The target is a cysteine hydrolase from Pseudoxanthomas.

Target sequence: MDPRIDAKTALIIVDIFNPFDFPGAQALWRRTLDIAPNLRALIAAFVRAEAPIVYANDDICHGCATVEALIGAARRRSPWSDTLLTRLAPLPPGQVVLKDAHSGFRRTALSERLRGQGIERVVVSGIATDLCVLATAIDASAEDYDVWIPADATQAEDDAKHARAIRILEASFKLSTDPWCADAGDDAPGQT

Starting binder: MIKLKYKKDPELYLKMKKKIDKLLEKMLEIVNKLEEDNGDPDSPKKIKLKKEFKKIYYKIFYV

Folding the sequences together gives this model.
Amino acid sequence: MDPRIDAKTALIIVDIFNPFDFPGAQALWRRTLDIAPNLRALIAAFVRAEAPIVYANDDICHGCATVEALIGAARRRSPWSDTLLTRLAPLPPGQVVLKDAHSGFRRTALSERLRGQGIERVVVSGIATDLCVLATAIDASAEDYDVWIPADATQAEDDAKHARAIRILEASFKLSTDPWCADAGDDAPGQT
Amino acid sequence: MIKLKYKKDPELYLKMKKKIDKLLEKMLEIVNKLEEDNGDPDSPKKIKLKKEFKKIYYKIFYV
């Protein structure tokens, strides 16, 4: 049982069902692969804790609301999506919130669902650190959640964009960006 | 600016991506100014900076 996950904590995973079909996508994809072991470790901790997991994802599947449909839609759109999702598999069942903006909170039921489950703290992960993750984390803070964005479980197209977003979150919103896997102790030296 | 149609107009997408990047740099500059100023958190200078930060944030993510 991970002591960092209590009964009022949920995981928000942003945009990992990603078609990677925009200019600059390849760099984001490669860097997301680099952190895939960290994402797996984070997700596994929430599964073991039986804590809520929410996938806040762009609507790439014309309104479908299941993890299985998102996997299928993303895999069919590119071999990069297939590679990433294979690396992350198995993805647990969880709640799906479909979004049409950067923030997972904007014009969605995300806050209503979290509050209905008694959630007061969110761990925000996924991609991209400087866009959808940044916006989701800032909106979560504005909704009065305690927010943690483990810096090793999110990624952007380059180091400078990633570091800038982390700096904004730390300094302006006083949000924790401590890494997830550095706190996992000696028995989790990284996934090989 | 949000969720540009990059497949229909890749040149416009790249132009807007650069604009967003510059606005995020301005947000970082504001953060650094706020952190450097050890004065009253409610001073007129800090209130103005916080307002400008919020204006930029909404320009990027809410319009």

All structures and outcomes here are computed predictions, plausible but untested by experiment.

## Mutant 1

Do the binder edits E25→D, L28→M and I60→Y make association with the target less stable?

Prediction: Yes, it becomes less stable, so the starting binder remains the current lead.

On binder helix 2, the shorter D25 keeps the salt bridge to target R164 but stops packing against it, while M28 meets the same residues as leucine. Y60, on helix 3, finds no steady partner. The binder shifts, and no single edit can be blamed.

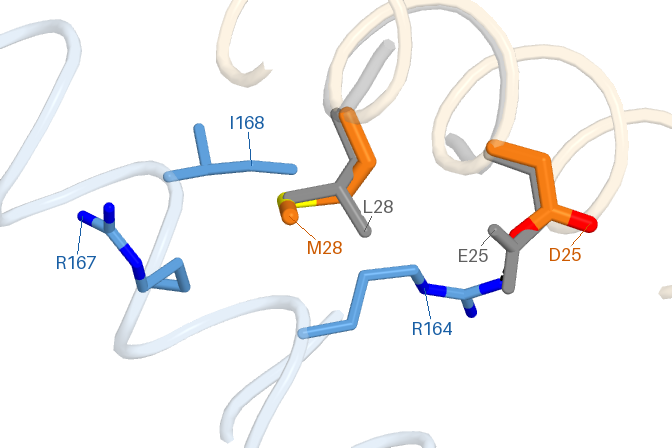
L28→M and E25→D, with old side chains gray, new ones orange, and target R164, R167 and I168 blue. The close-ups each come from a single predicted structure, whose polar contacts are dashed; the text goes by what most predictions agree on, which may be fewer bonds.

## Mutant 2

Judge the I2→M, D21→L, Y57→L mutant: does binding drop?

Prediction: Yes, it drops sharply.

In the current lead, binder D21 pairs with target K161 and R164, and binder Y57 hydrogen-bonds to target D139 and the A135 backbone. Leucine side chains can do neither, which may explain the loss, although the mutant cannot be placed reliably enough to tell.

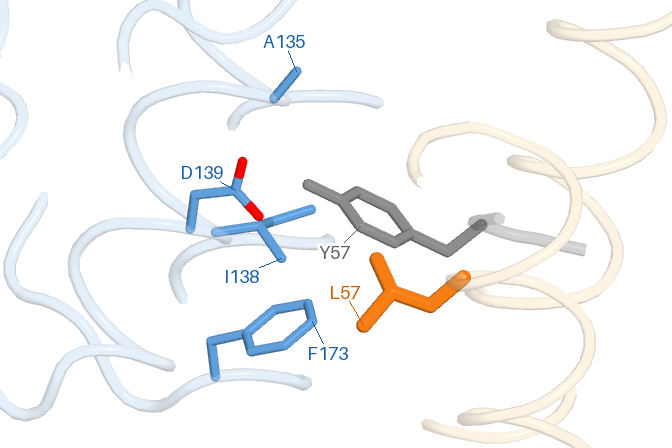
Y57→L beside target A135, I138, D139 and F173.

## Mutant 3

Statement: Y57→M, F61→V and Y62→E would impair recognition of the target. True?

Prediction: True, recognition would be impaired.

All three edits lie on helix 3. Replacing the tyrosines removes both their hydrogen bonds to target D139, though E62 gains a salt bridge to target R106. The small V61 loses phenylalanine's contacts with target H102, L131 and L134. This surface seems to prefer the aromatic set.

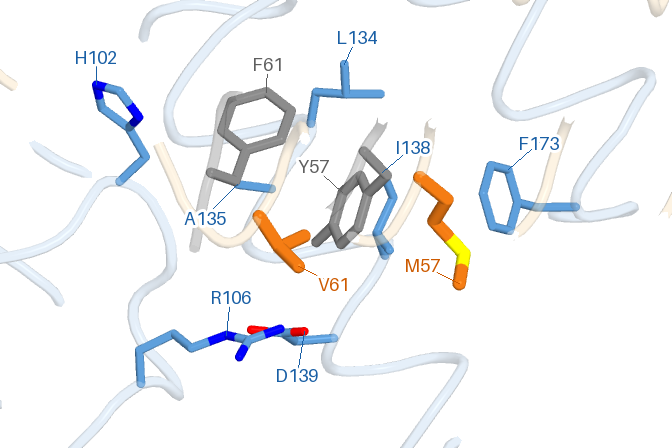
F61→V and Y57→M among target H102, R106, L134, I138 and D139.

## Mutant 4

Do K3→E, Y13→M and L24→E make the association less stable?

Prediction: Yes, it becomes much less stable.

Reversing the charge at binder position 3, on helix 1, removes a salt bridge to target D58. E24 pairs with target R164, where leucine only packs, but also sits against target D130, which probably repels it. M13 preserves the tyrosine's contacts with target F22 and P23.

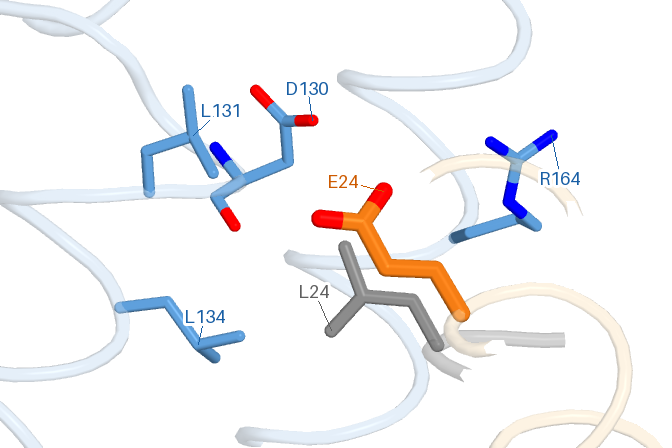
L24→E near target D130, L131, L134 and R164.

## Mutant 5

Judge the D21→Q, E25→A, E35→I mutant: does binding drop?

Prediction: Yes, it drops steeply.

Helix 2 gives up three acids and their salt bridges to target K161, R164 and R167. Q21 offers hydrogen bonds to target D130 and R164, but neutral side chains appear to be a poor match for this positively charged stretch.

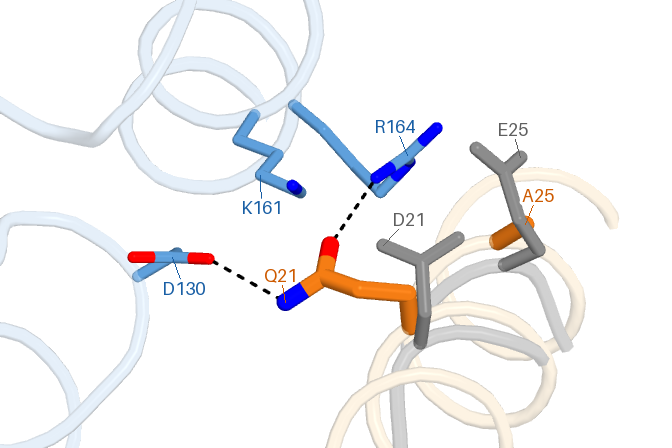
D21→Q and E25→A with target D130, K161 and R164.

## Mutant 6

Statement: D21→N, V31→L and N32→Q would impair recognition. True?

Prediction: True, recognition would be severely impaired.

These helix 2 edits look mild, yet they remove the charge facing target K161 and R164 and lengthen the side chains that meet target A171 and R167. Lost attraction or crowding could be responsible, but no dependable bound structure emerges to show which.

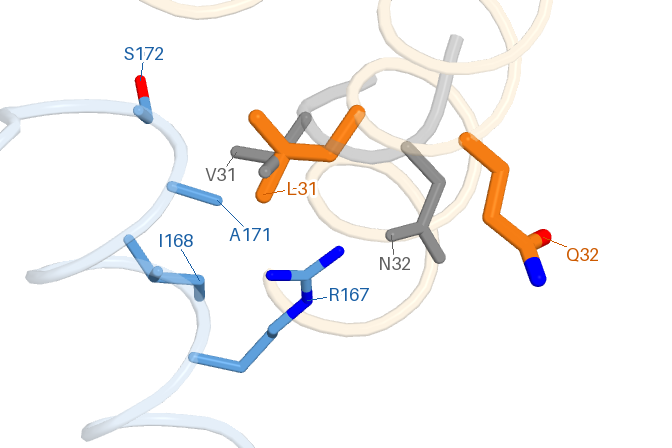
V31→L and N32→Q beside target R167, I168, A171 and S172.

## Mutant 7

Do E25→M, L28→V and E35→Y destabilize the complex?

Prediction: Yes, it becomes less stable.

M25 rests against target R164 without glutamate's salt bridge, and Y35 only grazes target R167, where glutamate forms another. The shorter V28 also loses touch with that arginine. Again, the target's basic helix seems to favor acidic partners.

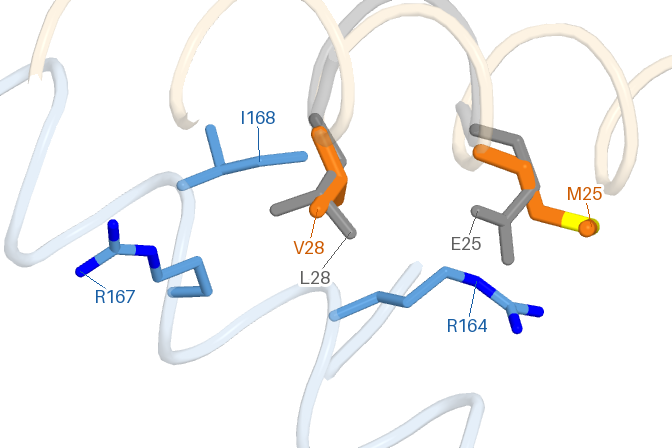
L28→V and E25→M with target R164, R167 and I168.

## Mutant 8

Judge the I2→D, L24→A, F61→L mutant: does binding drop?

Prediction: Yes, by a large margin.

Binder F61 nestles among target H102, L131, L134 and A135. Leucine keeps only the last of these and meets target D139 instead, and the binder shifts. Since A24 still touches target R164 and position 2 has no steady partner either way, the missing ring is a plausible cause.

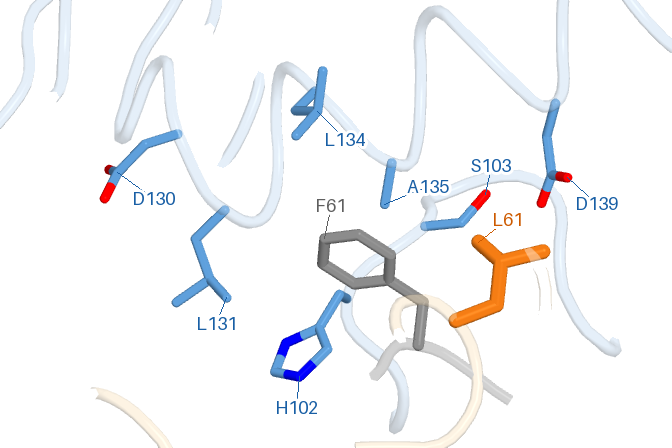
F61→L among target H102, L131, L134, A135 and D139.

## Mutant 9

Statement: I2→F, L12→K and V31→A would impair recognition. True?

Prediction: Not true; recognition stays about steady, and the edits are not carried forward.

Binder positions 2 and 12 make no lasting target contact before or after. Trimming V31 to alanine loosens its packing against target A171, which suggests that this contact contributes little.

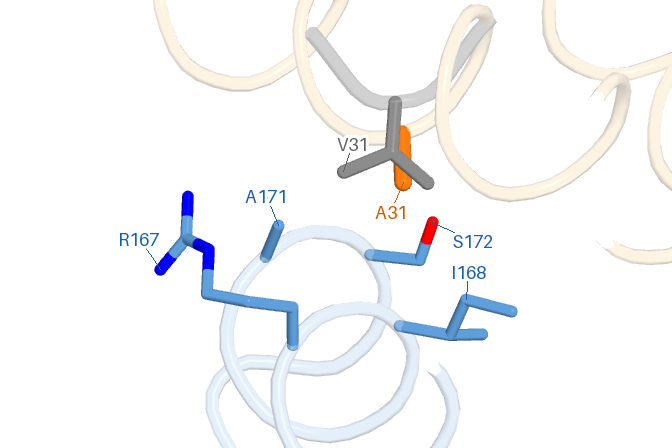
V31→A near target I168, A171 and S172.

## Mutant 10

Do K7→R, I20→M and F61→H make the association less stable?

Prediction: Yes, it becomes far less stable.

R7 adds a salt bridge to target D58, and M20 sits more firmly against target L131. H61, however, leaves phenylalanine's largely nonpolar pocket for target R106, and the binder moves. Histidine may be too polar for that pocket, despite its ring.

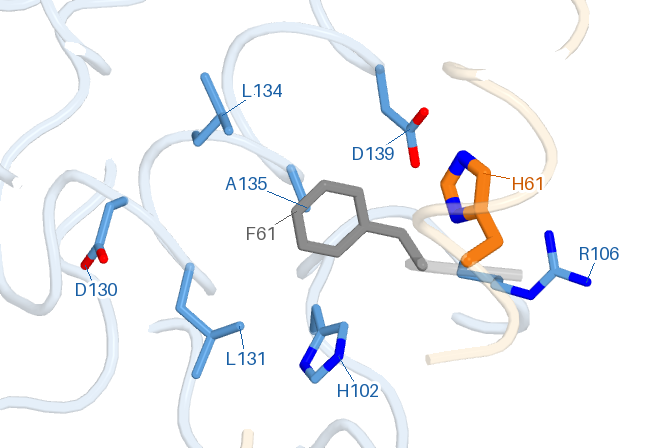
F61→H with target H102, R106, L131, L134 and A135.

## Mutant 11

Judge the K17→I, E35→I, F61→W mutant: does binding drop?

Prediction: Yes, it drops heavily.

The isoleucines remove helix 2's salt bridges to target E157 and R167. Of phenylalanine's four partners, W61 retains only target A135. Smaller, more polar and now larger replacements all lose pocket contacts, suggesting that shape matters here as well as hydrophobicity.

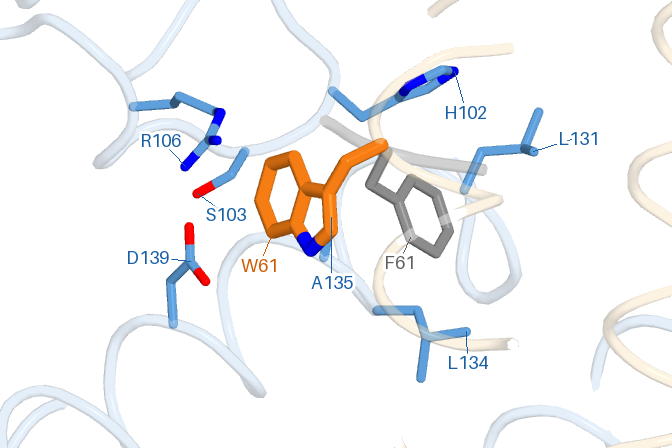
F61→W among target H102, L131, L134 and A135.

## Mutant 12

Statement: K7→H, L28→I and E35→L would impair recognition. True?

Prediction: True, recognition would suffer.

H7 loses lysine's salt bridge to target D21, and L35 loses glutamate's to target R167. I28 still meets target R164 and R167 but misses the nonpolar I168 beside them. Both lost charge pairing and altered packing may contribute.

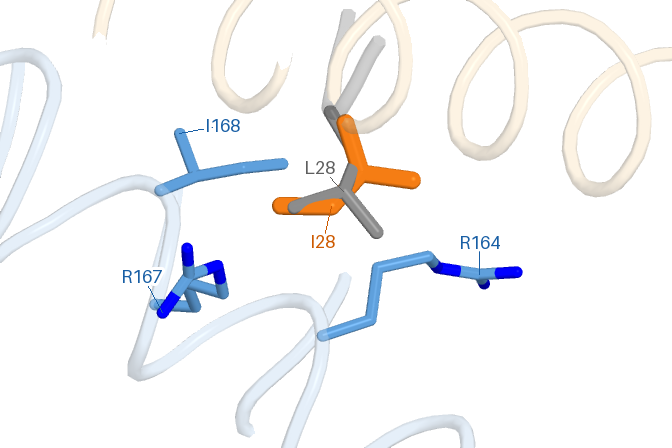
L28→I beside target R164, R167 and I168.

## Mutant 13

Do K7→L, F53→W and Y57→R destabilize the complex?

Prediction: Yes, it becomes much less stable.

R57 keeps tyrosine's packing against target I138 but neither of its hydrogen bonds, and L7 cannot pair with target D21. W53 trades target I168 for S172 and F173. A flexible, charged arginine probably suits this partly nonpolar site less well than a ring tipped with a hydroxyl.

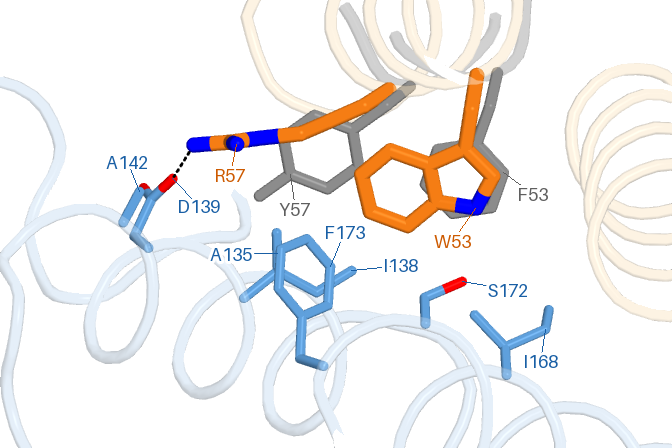
Y57→R and F53→W with target I138, D139, I168, S172 and F173.

## Mutant 14

Judge the K17→R, M27→L, V31→A mutant: does binding drop?

Prediction: No, it climbs, and this mutant becomes the current lead.

On helix 2, K17 reaches target E157 and the P23 backbone. R17 instead forms a salt bridge with target D130 and lies against L131 and K161, despite the positive charges nearby. L27 and A31 only brush the target. Arginine's broad charged tip meeting a new acid is the likeliest explanation, though that edit is not tested alone.

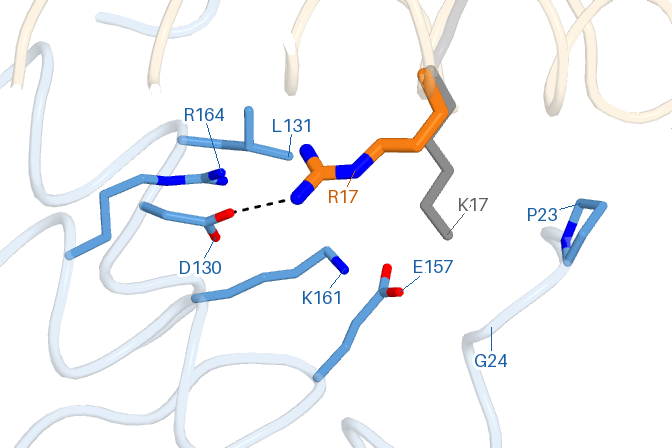
K17→R among target P23, D130, L131, E157 and K161.

## Mutant 15

Statement: K3→D, L24→R and Y62→A would impair the current lead's recognition of the target. True?

Prediction: True, recognition would be greatly impaired.

The mutant's placement is uncertain, so only the old contacts offer clues. D3 would face target D15 and D58, and R24 would face target R164, both like-charge pairings. A62 lacks the ring and hydroxyl that engage target R106 and D139.

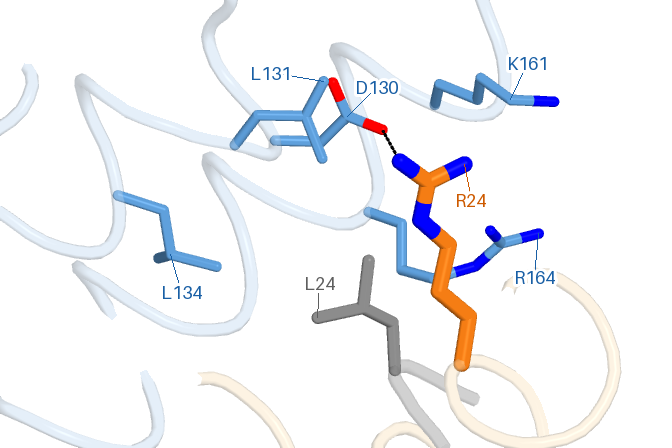
L24→R near target D130, L131, K161 and R164.

## Mutant 16

Do D21→Q, L28→V and Y62→V make the association less stable?

Prediction: Yes, it becomes less stable.

Binder Q21 exchanges salt bridges to target K161 and R164 for hydrogen bonds to target D130 and R164. V62 still touches target R106 but loses D139, while V28 keeps leucine's partners. The weakened polar pairing at positions 21 and 62 is a reasonable suspect.

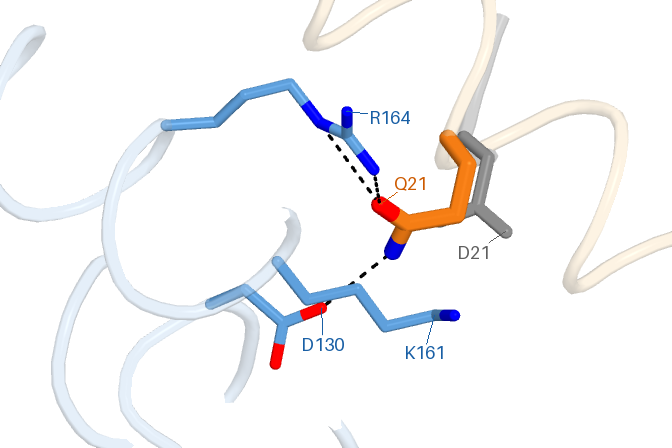
D21→Q with target D130, K161 and R164.

## Mutant 17

Judge the K3→L, D37→F, N38→D mutant: does binding drop?

Prediction: No, it climbs, and all three edits join the current lead.

L3 gives up lysine's salt bridges to target D15 and D58 for nonpolar contact with target L131. In the loop after helix 2, D38 pairs with target K174, where asparagine has no steady partner, and binder E35 joins in. F37 makes no lasting contact. The gain could come from the new packing, the new charge pairs or both.

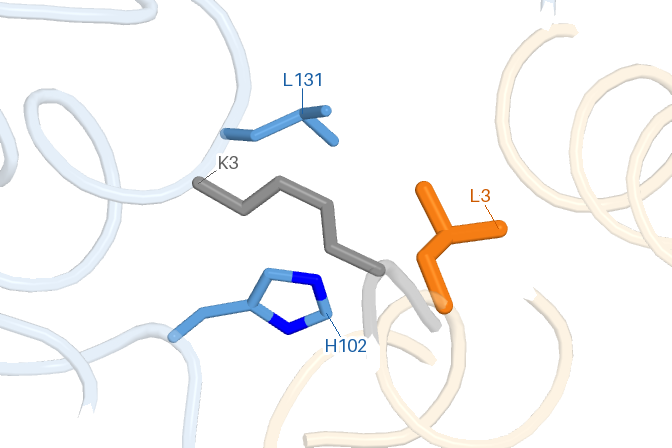
K3→L near target H102 and L131, with the old binder laid onto the new pose.

## Mutant 18

Statement: K8→H, E25→D and N32→L would impair recognition. True?

Prediction: Not true; recognition stays about the same, and the current lead is unchanged.

Binder position 8, in a loop, has no steady target contact either way. D25 preserves the salt bridge to target R164, suggesting that either acid can serve. L32 loses asparagine's hydrogen bond to target R167 at little apparent cost.

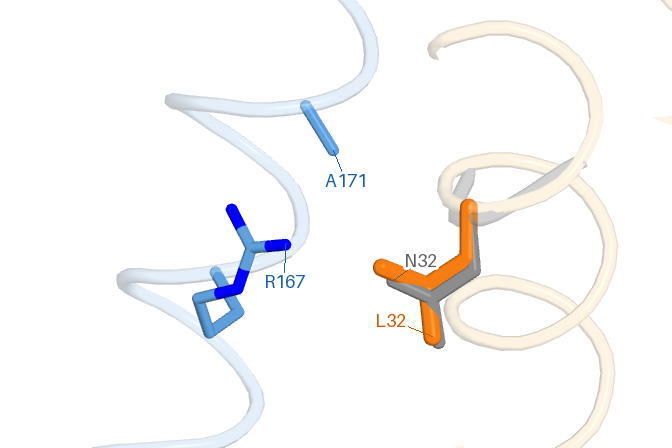
N32→L beside target R167 and A171.

## What the target wants

The best design by prediction is mutant 17, which carries K17→R, M27→L and V31→A together with K3→L, D37→F and N38→D.

Final binder: MILLKYKKDPELYLKMRKKIDKLLEKLLEIANKLEEFDGDPDSPKKIKLKKEFKKIYYKIFYV

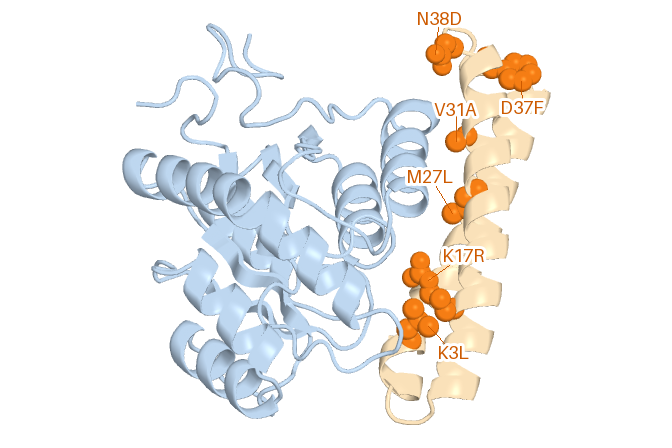
The final complex, with the target pale blue, the binder pale orange, and side chains that differ from the start as orange spheres.

Because the edits come in groups, each position's preference is an inference. On binder helix 3, the predictions favor aromatic side chains: phenylalanine at 61 for the pocket of target H102, L131, L134 and A135, and tyrosines at 57 and 62 that both pack and hydrogen-bond to target D139. Binder F53 extends this face over target I138, I168 and F173.

Along helix 2 and the following loop, they favor acids at 21, 25, 35 and 38, facing target K161, R164, R167 and K174. Leucines at 24 and 28 supply packing between these charges, and arginine at 17 reaches target D130. On helix 1, leucine at 3 suits target L131, and lysine at 7 pairs with target D21. Binder positions 31 and 32 can tolerate alanine and leucine, respectively.

The predictions argue against replacing the binder's helix 3 aromatics, neutralizing its interface acids, charging position 24 or putting an acid at 3. New contacts elsewhere do not appear to make up for those changes.